User: The target is a bacterial DUF4268 domain-containing protein, possibly just one domain of it, and the binder is a 74-residue minibinder.

Target: MTQKTSAKSEQYREYFQDLIDDLRIEHKFTSAKAGQPQNWYAFASGISGINYGANFCQGNKVRTELYIDFGSAEDNISCLNHFLESKKDIENEFGSDLSWEPIDGKRATRIAIYRDGSITTKKELVEIKSWHIENLLKFKSIFNKRLRQHLR

Starting binder: MLKRKYTKKELEDIVEFYLGMLAADGVPDEDIKEMKKIAKKWLKENVGKEESSISVNLSLNNALKDLLAKYFGQ

The predicted pose of the binder on its target:
Amino acid sequence: MTQKTSAKSEQYREYFQDLIDDLRIEHKFTSAKAGQPQNWYAFASGISGINYGANFCQGNKVRTELYIDFGSAEDNISCLNHFLESKKDIENEFGSDLSWEPIDGKRATRIAIYRDGSITTKKELVEIKSWHIENLLKFKSIFNKRLRQHLR
Amino acid sequence: MLKRKYTKKELEDIVEFYLGMLAADGVPDEDIKEMKKIAKKWLKENVGKEESSISVNLSLNNALKDLLAKYFGQ
């Protein structure tokens, strides 16, 4: 572990601490209490195999996502394709286009939204936090009900 | 759609990941401990059964339903 890795890890911990405090206190979205020192935070959906996530990505991008991994690439793709049948309705409810991703080289699939951003651009972190919160709430609101109906 | 037999290790990995996620999401240790007891019984009932991965995850969810409702009742 290098000093740069350790310093960046603490920037992530601080950001995610701030994010989860707001999500817990203001939105009752999570019971999480401790930020994490990596470039992502995952939130339980209440459905095994499904989580929601907030990420800092390569290429100065940030992501908010629904992550699908039941343990089989075929079932993960099948779930993604099911929601693709309602793509227009879902994107209308969401208020923007979404990225519908079979993940190359991985078993999991995801549905995501992206924006520009980096953990190192401190002046943007308040805006990025608001963006993560807004999209996490939308993902959960739109997808939890649809998932429970589909997976019955 | 595809059913296969799940090994003990594979079911343990599903349980461990899910309960770890719930713990990280702030479910109290007392409830995680109770979920572990339920998951052990669930695991014994499901080793070697032919199931889809969706069905495996749903049956685990159903086994934990009462505890999950405290945090994810929607």
């Amino acid at each position: 572990m290098t000093q740069k890795t350790s310093a960046k890890s603490e920037q992530y911990r601080e950001y995610f601490q701030d994010l989860i405090d707001d999500l817990r206190i203001e939105h009752k979205f999570t019971s999480a209490k401790a930020g994490q020192p990596q470039n992502w935070y995952a939130f339980a959906s209440g459905i095994s195999g499904i989580n929601y996530g907030a990420n800092f990505c390569q290429g100065n991008k940030v992501r908010t996502e629904l992550y699908i991994d039941f343990g089989s690439a075929e079932d993960n793709i099948s779930c993604l394709n099911h929601f693709l049948e309602s793509k227009k309705d879902i994107e209308n409810e969401f208020g923007s286009d979404l990225s519908w991703e079979p993940i190359d080289g991985k078993r999991a699939t995801r549905i995501a939204i992206y924006r520009d951003g980096s953990i190192t651009t401190k002046k943007e972190l308040v805006e990025i936090k608001s963006w993560h919160i807004e999209n996490l709430l939308k993902f959960k609101s739109i997808f939890n009900k649809r998932l429970r109906q589909h997976l019955r | 759609m595809l059913k296969r037999k799940y090994t003990k290790k594979e079911l343990e990995d599903i349980v461990e990941f899910y309960l770890g996620m719930l713990a990280a999401d702030g479910v109290p240790d007392e409830d995680i401990k109770e979920m572990k007891k339920i998951a052990k019984k669930w695991l014994k009932e499901n080793v070697g059964k032919e199931e889809s991965s969706i069905s495996v995850n749903l049956s685990l969810n159903n086994a934990l339903k009462d505890l999950l409702a405290k945090y994810f009742g929607q």

Where is the site?

Reply: It covers the target's strand and loop from Tyr41 to Asn51, loops around Ser31 and Phe70, and helical residues including Asp75 and Leu151. Every structure and binding effect here is a computed prediction, not a measurement. Each candidate makes replacements in the parent sequence, the best binder so far.

User: Is phenylalanine 72 to methionine predicted to favour binding or disfavour it?

Reply: It strongly disfavours it. In the binder's third helix, Phe72 rests against the target's Ala44, Ser45 and Gly46. With methionine, no reliable pose emerges. A flat ring probably covers these small residues better than a flexible chain.

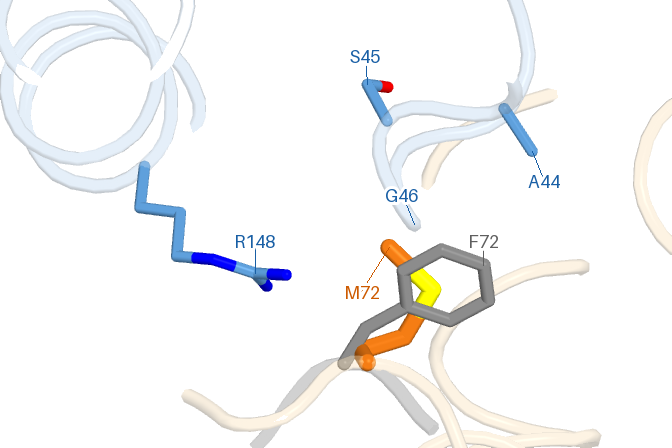
Phenylalanine 72 to methionine, overlaid on the parent pose near the target's Ala44, Ser45 and Gly46, with the old side chain gray, the new orange and target residues blue. In every panel, a dashed line is a polar contact in that particular model; the discussion ignores those that don't recur across predictions.

User: True or false: the methionine 21 to tyrosine candidate is predicted to bind less tightly than the parent sequence.

Reply: True, much less tightly. Met21, in the first helix, lies against the target's Ala42, Phe43, Ala44 and Asn51. Tyrosine keeps Ala42 and Asn51 but loses the others, suggesting that a rigid ring fits this strand poorly.

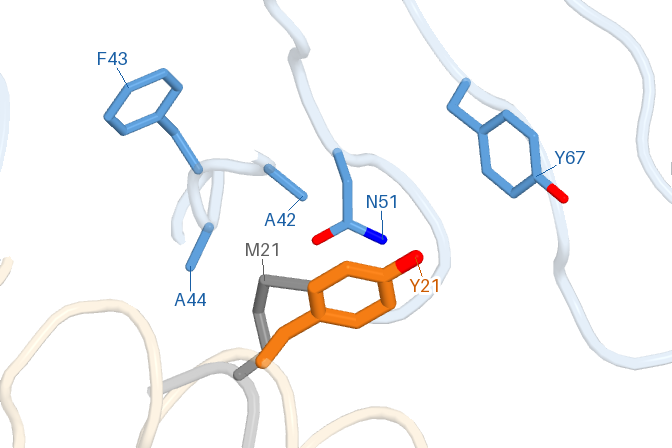
Methionine 21 to tyrosine, beside the target's Ala42, Phe43, Ala44 and Asn51.

User: Say what aspartate 25 to asparagine, serine 52 to lysine and asparagine 57 to glycine together do to the modelled interaction.

Reply: They loosen it greatly, and the pose shifts. In the first helix, Asn25 gives up hydrogen bonds to the target's Thr30 and Ser31 and gains others to the backbone of Ala42 and Ala44. Loop residue 52 stays marginal. In the third helix, glycine loses Asn57's hydrogen bonds to the target's Ser48 and Phe70. No single replacement can be blamed.

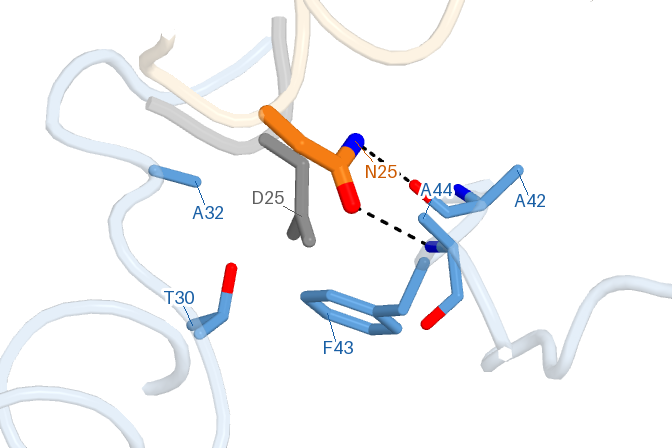
Aspartate 25 to asparagine, near the target's Thr30, Ala32, Ala42 and Ala44.

User: Does asparagine 61 to isoleucine favour predicted binding or disfavour it?

Reply: It disfavours it heavily. From the third helix, Asn61 hydrogen-bonds to the target's backbone at Gly46 and Ser48. Isoleucine lies against that loop without those bonds, probably leaving polar backbone groups covered but unpaired.

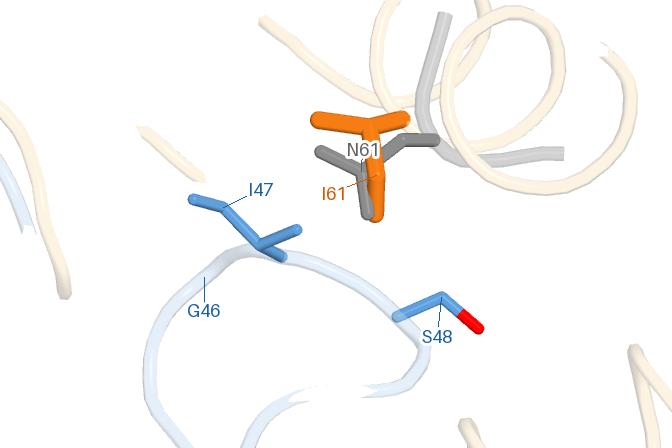
Asparagine 61 to isoleucine, beside the target's Gly46, Ile47 and Ser48.

User: True or false: tyrosine 18 to methionine gives weaker predicted binding than the parent sequence.

Reply: True, far weaker. Tyr18, in the first helix, hydrogen-bonds to the target's Gly46 backbone and leans on Ile47 and Ser48. Methionine keeps only Ser48. This loop seems to suit a ring tipped with a hydroxyl.

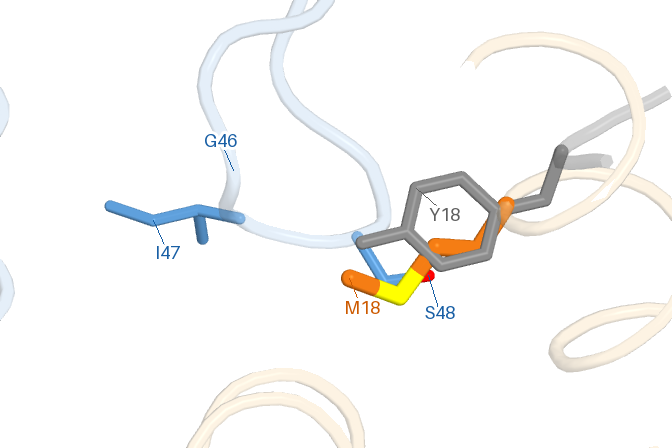
Tyrosine 18 to methionine, beside the target's Gly46, Ile47 and Ser48.

User: Say what aspartate 25 to asparagine alone does to the modelled interaction.

Reply: It tightens it. Asn25 loses the backbone bond to the target's Ser31 but keeps its bonds to Thr30 and Ala32, adds hydrogen bonds to the Ala42 and Ala44 backbone, and meets Phe43. An amide can donate to backbone carbonyls, which a charged aspartate cannot, and that likely explains the gain. This becomes the parent sequence.

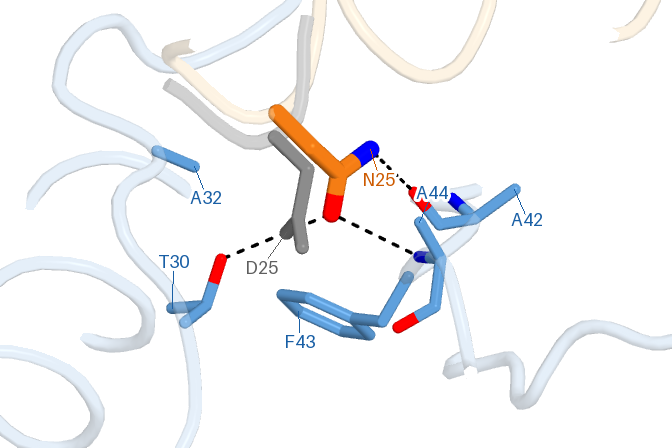
Aspartate 25 to asparagine, among the target's Thr30, Ala32, Ala42, Phe43 and Ala44.

User: Is tyrosine 6 to asparagine expected to favour binding or disfavour it?

Reply: It favours it, and is carried forward. Tyr6, on the first strand, only grazes the target's Ser72, and asparagine makes no lasting contact. The binder's Asn25 also loses its bond to the target's Thr30. The contacts don't explain the gain.

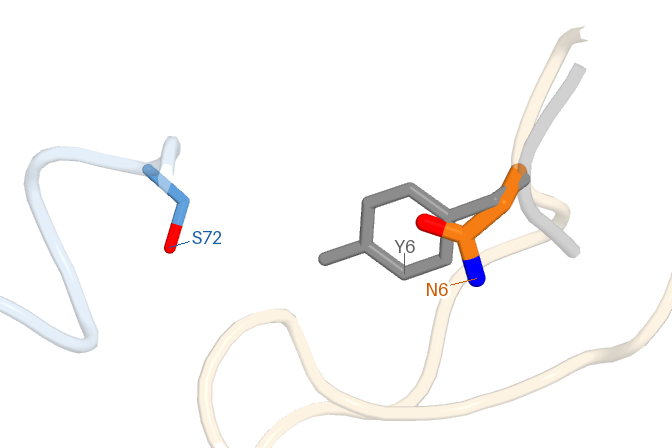
Tyrosine 6 to asparagine, near the target's Ser72.

User: True or false: combining leucine 2 to tryptophan, asparagine 57 to valine and leucine 68 to arginine weakens predicted binding.

Reply: True, and by a lot. Loop residue 2 leaves the target's Glu74. Val57 still touches the target's Ser48 and Phe70 but lacks the amide's hydrogen bonds. Arg68, in the third helix, bonds to the target's Gly46 backbone, while the binder's Tyr18 loses its bond there. Their separate effects are unclear.

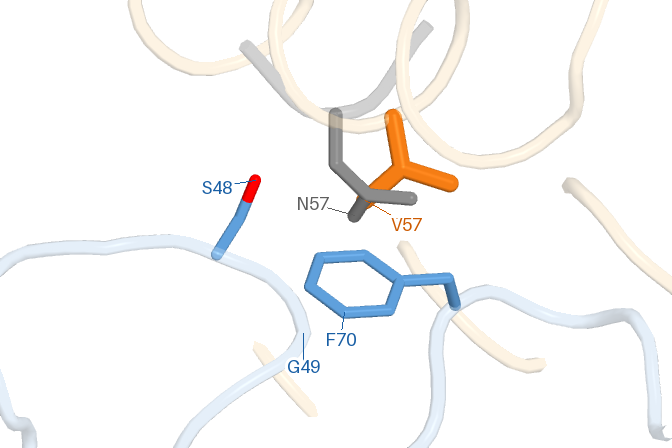
Asparagine 57 to valine, beside the target's Ser48, Gly49 and Phe70.

User: Say what asparagine 6 to tyrosine, glutamate 51 to arginine and asparagine 61 to threonine do to the modelled interaction.

Reply: They tighten it, and all three enter the parent sequence. Strand positions 6 and 51 have no stable target contact before or after. Thr61 keeps the bond to the target's Ser48 backbone while letting go of Gly46 and Ile47. This candidate alone cannot show which replacement helps.

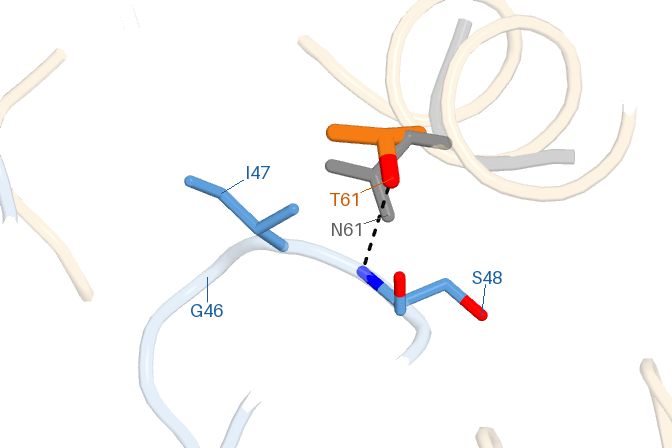
Asparagine 61 to threonine, beside the target's Gly46, Ile47 and Ser48.

User: Does phenylalanine 72 to threonine favour predicted binding or disfavour it?

Reply: It disfavours it. The pose shifts, and residue 72 leaves the target's Ala44 to Gly46 stretch for Lys28, Thr30 and Ser31. The binder's Ser53 and Ile54 also lose the target's Asp75. The ring may help hold the whole helix in place.

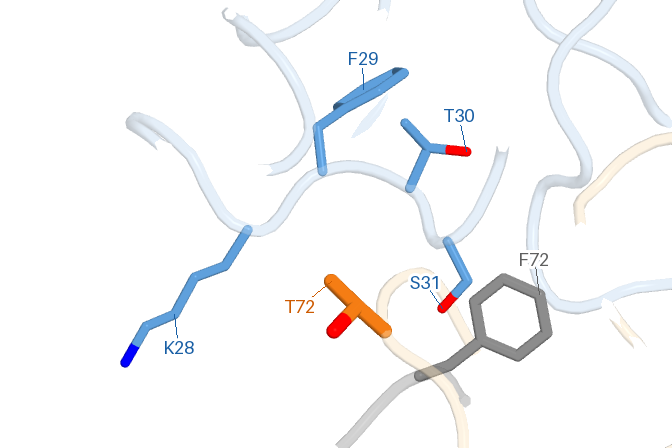
Phenylalanine 72 to threonine, with the old binder overlaid on the new pose near the target's Lys28, Thr30 and Ser31.

User: True or false: the phenylalanine 72 to leucine candidate is predicted to bind less tightly than the parent sequence.

Reply: True, far less tightly. Leucine only brushes the target's Ala44 and Gly46, where phenylalanine sits snugly. Being hydrophobic seems insufficient without the ring's reach and broad face.

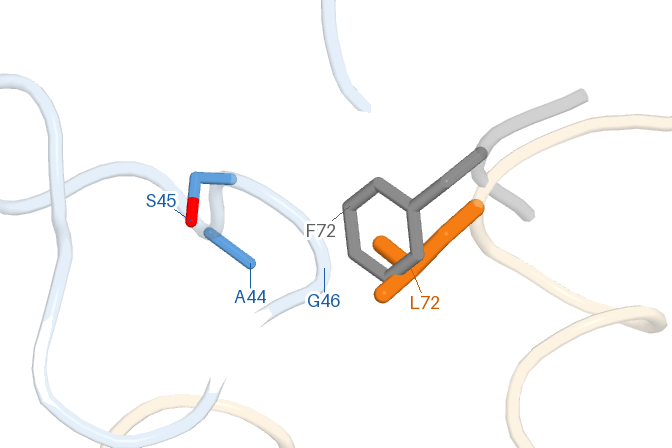
Phenylalanine 72 to leucine, beside the target's Ala44, Ser45 and Gly46.

User: Say what asparagine 57 to leucine does to the modelled interaction.

Reply: It loosens it. Leucine is similar in size and still contacts the target's Ser48 and Phe70, but the hydrogen bonds to both disappear. The amide's polarity therefore appears to matter, beyond filling the space.

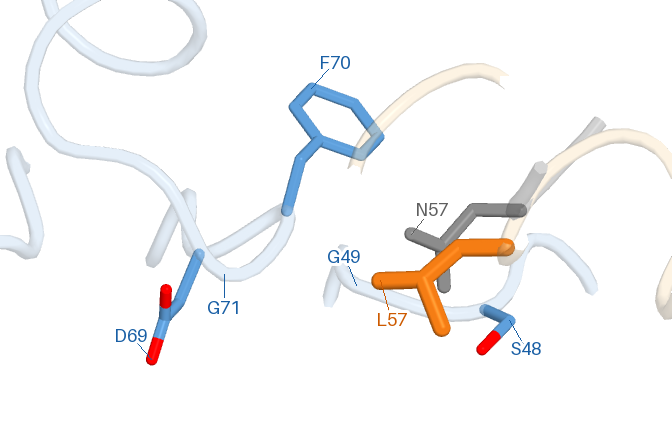
Asparagine 57 to leucine, near the target's Ser48, Gly49 and Phe70.

User: Is leucine 2 to histidine predicted to favour binding or disfavour it?

Reply: Neither, it seems, and the parent sequence stays. Leu2 rests on the target's Glu74, whereas histidine only skims Glu74 and Asp75. This contact from the binder's tip probably contributes little.

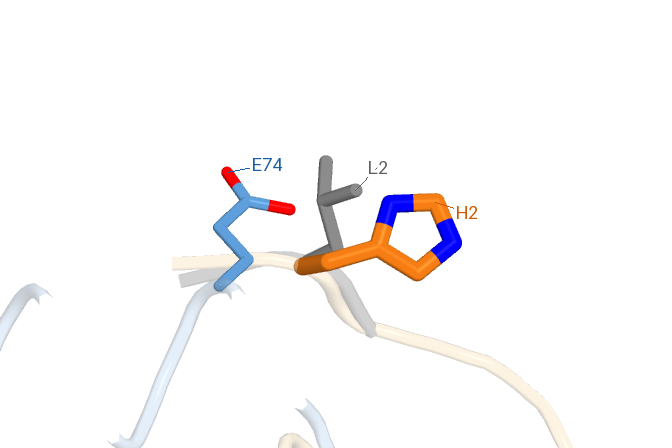
Leucine 2 to histidine, near the target's Glu74.

User: True or false: threonine 61 to asparagine gives weaker predicted binding than the parent sequence.

Reply: True, it is weaker, although asparagine regains the target's Gly46 and Ile47 alongside Ser48. This reversal isolates threonine as a contributor to the earlier gain, and shows that more contacts need not be better. Since isoleucine also fares badly, a compact polar side chain may fit best.

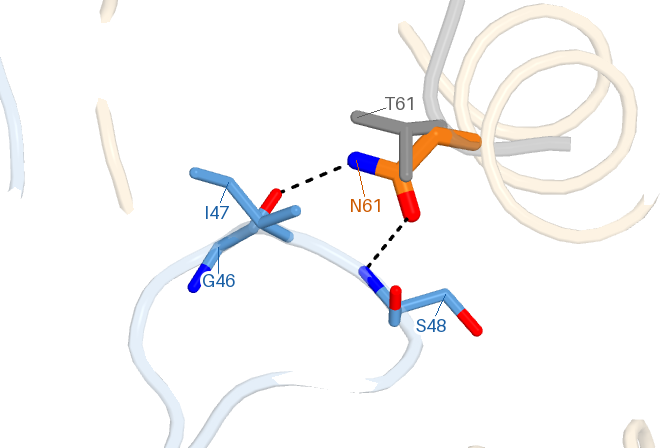
Threonine 61 to asparagine, beside the target's Gly46, Ile47 and Ser48.

User: Say what methionine 21 to serine does to the modelled interaction.

Reply: It loosens it. Serine hydrogen-bonds to the target's Asn51 but gives up methionine's contact with Ala42 and Ala44. Taken with tyrosine, this suggests a need for a long, pliable, nonpolar chain.

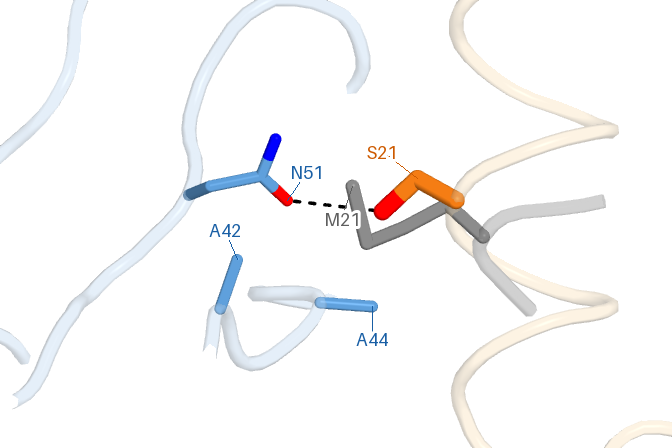
Methionine 21 to serine, near the target's Ala42, Ala44 and Asn51.

User: Does leucine 60 to phenylalanine favour predicted binding or disfavour it?

Reply: Neither, apparently, so it is not kept. Both side chains merely graze the target's Ser48 from the third helix, so the added bulk probably finds little to grip.

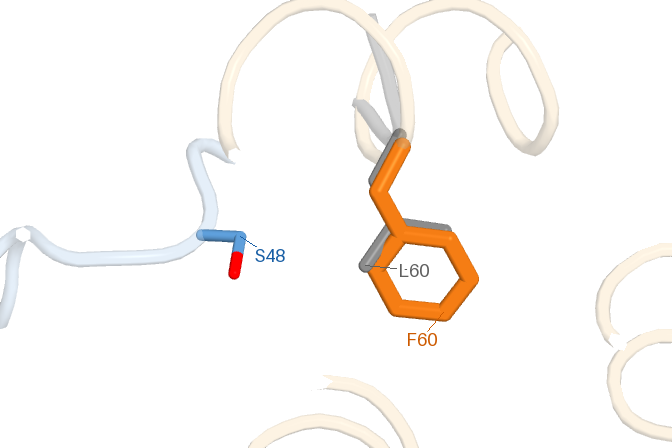
Leucine 60 to phenylalanine, near the target's Ser48.

User: True or false: serine 53 to histidine, asparagine 57 to methionine and phenylalanine 72 to asparagine together weaken predicted binding.

Reply: True, greatly, and the pose shifts. In the third helix, His53 loses serine's hydrogen bonds to the target's Asp75, and Met57 loses those to Ser48 and Phe70. Asn72 moves to the target's Lys28, Thr30 and Ser31, much as threonine does. Any of these could contribute.

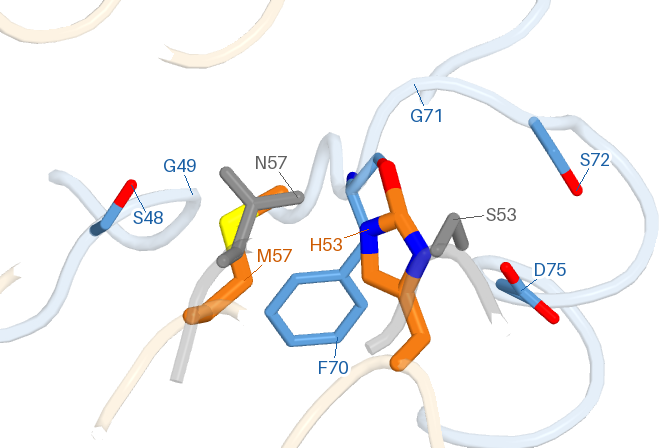
Serine 53 to histidine and asparagine 57 to methionine, near the target's Ser48, Phe70 and Asp75.

User: Say what glycine 26 to threonine does to the modelled interaction.

Reply: It loosens it sharply. Gly26, in the loop after the first helix, lightly touches the target's Ser31 and Ala32. Threonine makes no lasting contact, and the binder's Met21 loses the target's Ala42 and Ala44. Glycine may permit a turn that a branched residue strains.

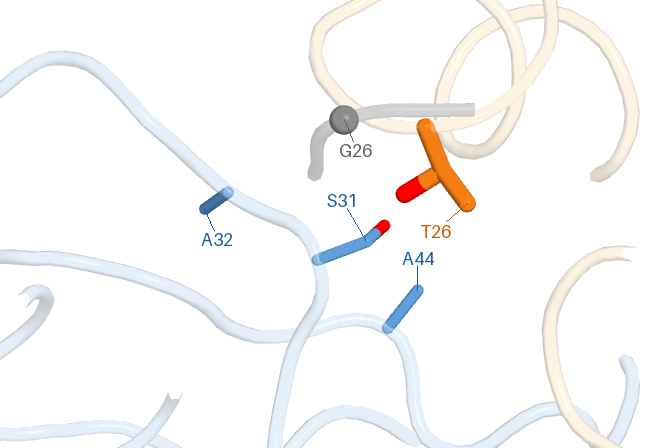
Glycine 26 to threonine, near the target's Ser31, Ala32 and Ala44.

User: Are leucine 60 to arginine, phenylalanine 72 to glutamine and glutamine 74 to tyrosine together predicted to favour binding or disfavour it?

Reply: They strongly disfavour it, leaving no dependable pose. In the parent, Leu60 is marginal, Phe72 covers the target's Ala44 to Gly46, and the terminal Gln74 bonds to the target's Gly46 backbone and touches Arg148. Losing the ring is a plausible cause, though not isolated here.

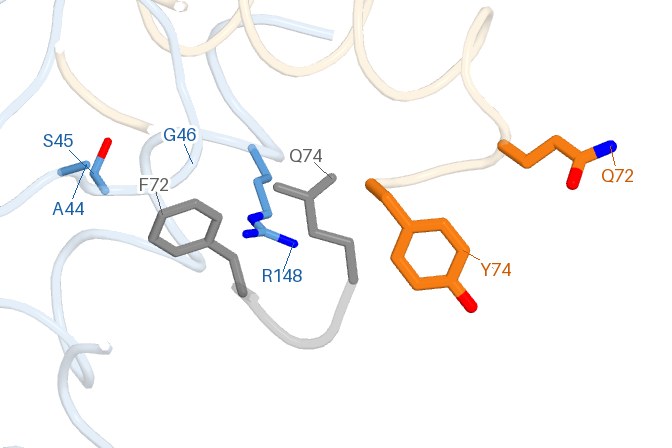
Phenylalanine 72 to glutamine and glutamine 74 to tyrosine, overlaid on the parent pose near the target's Ala44, Ser45, Gly46 and Arg148.

User: Which design is best overall?

Reply: The one carrying aspartate 25 to asparagine, glutamate 51 to arginine and asparagine 61 to threonine, with position 6 back at tyrosine. Its predicted binding is far better than the starting binder's, and its interface is confidently modelled.

Final binder: MLKRKYTKKELEDIVEFYLGMLAANGVPDEDIKEMKKIAKKWLKENVGKERSSISVNLSLTNALKDLLAKYFGQ

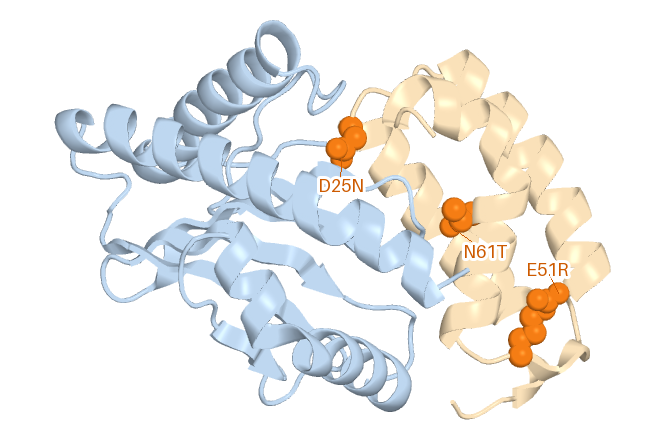
The final complex, with the target pale blue, the binder pale orange and side chains differing from the start as orange spheres.

User: What does this target want from a binder?

Reply: The predictions favour pairing with the target's exposed backbone from Ala42 to Ser48 and covering its small side chains. On the binder, that means a neutral amide at 25 and 57, a compact hydroxyl side chain at 61, tyrosine at 18, flexible methionine at 21 and phenylalanine's ring at 72, with glycine at 26. Ser53, Ile54, Leu58 and Gln74 also contact the target, but none is tested alone. Positions 2 and 60 each tolerate the one single replacement tried.

The predictions argue against nonpolar side chains at 57 or 61, losing the ring at 18 or 72, a bulky ring or short polar residue at 21, and branching at 26.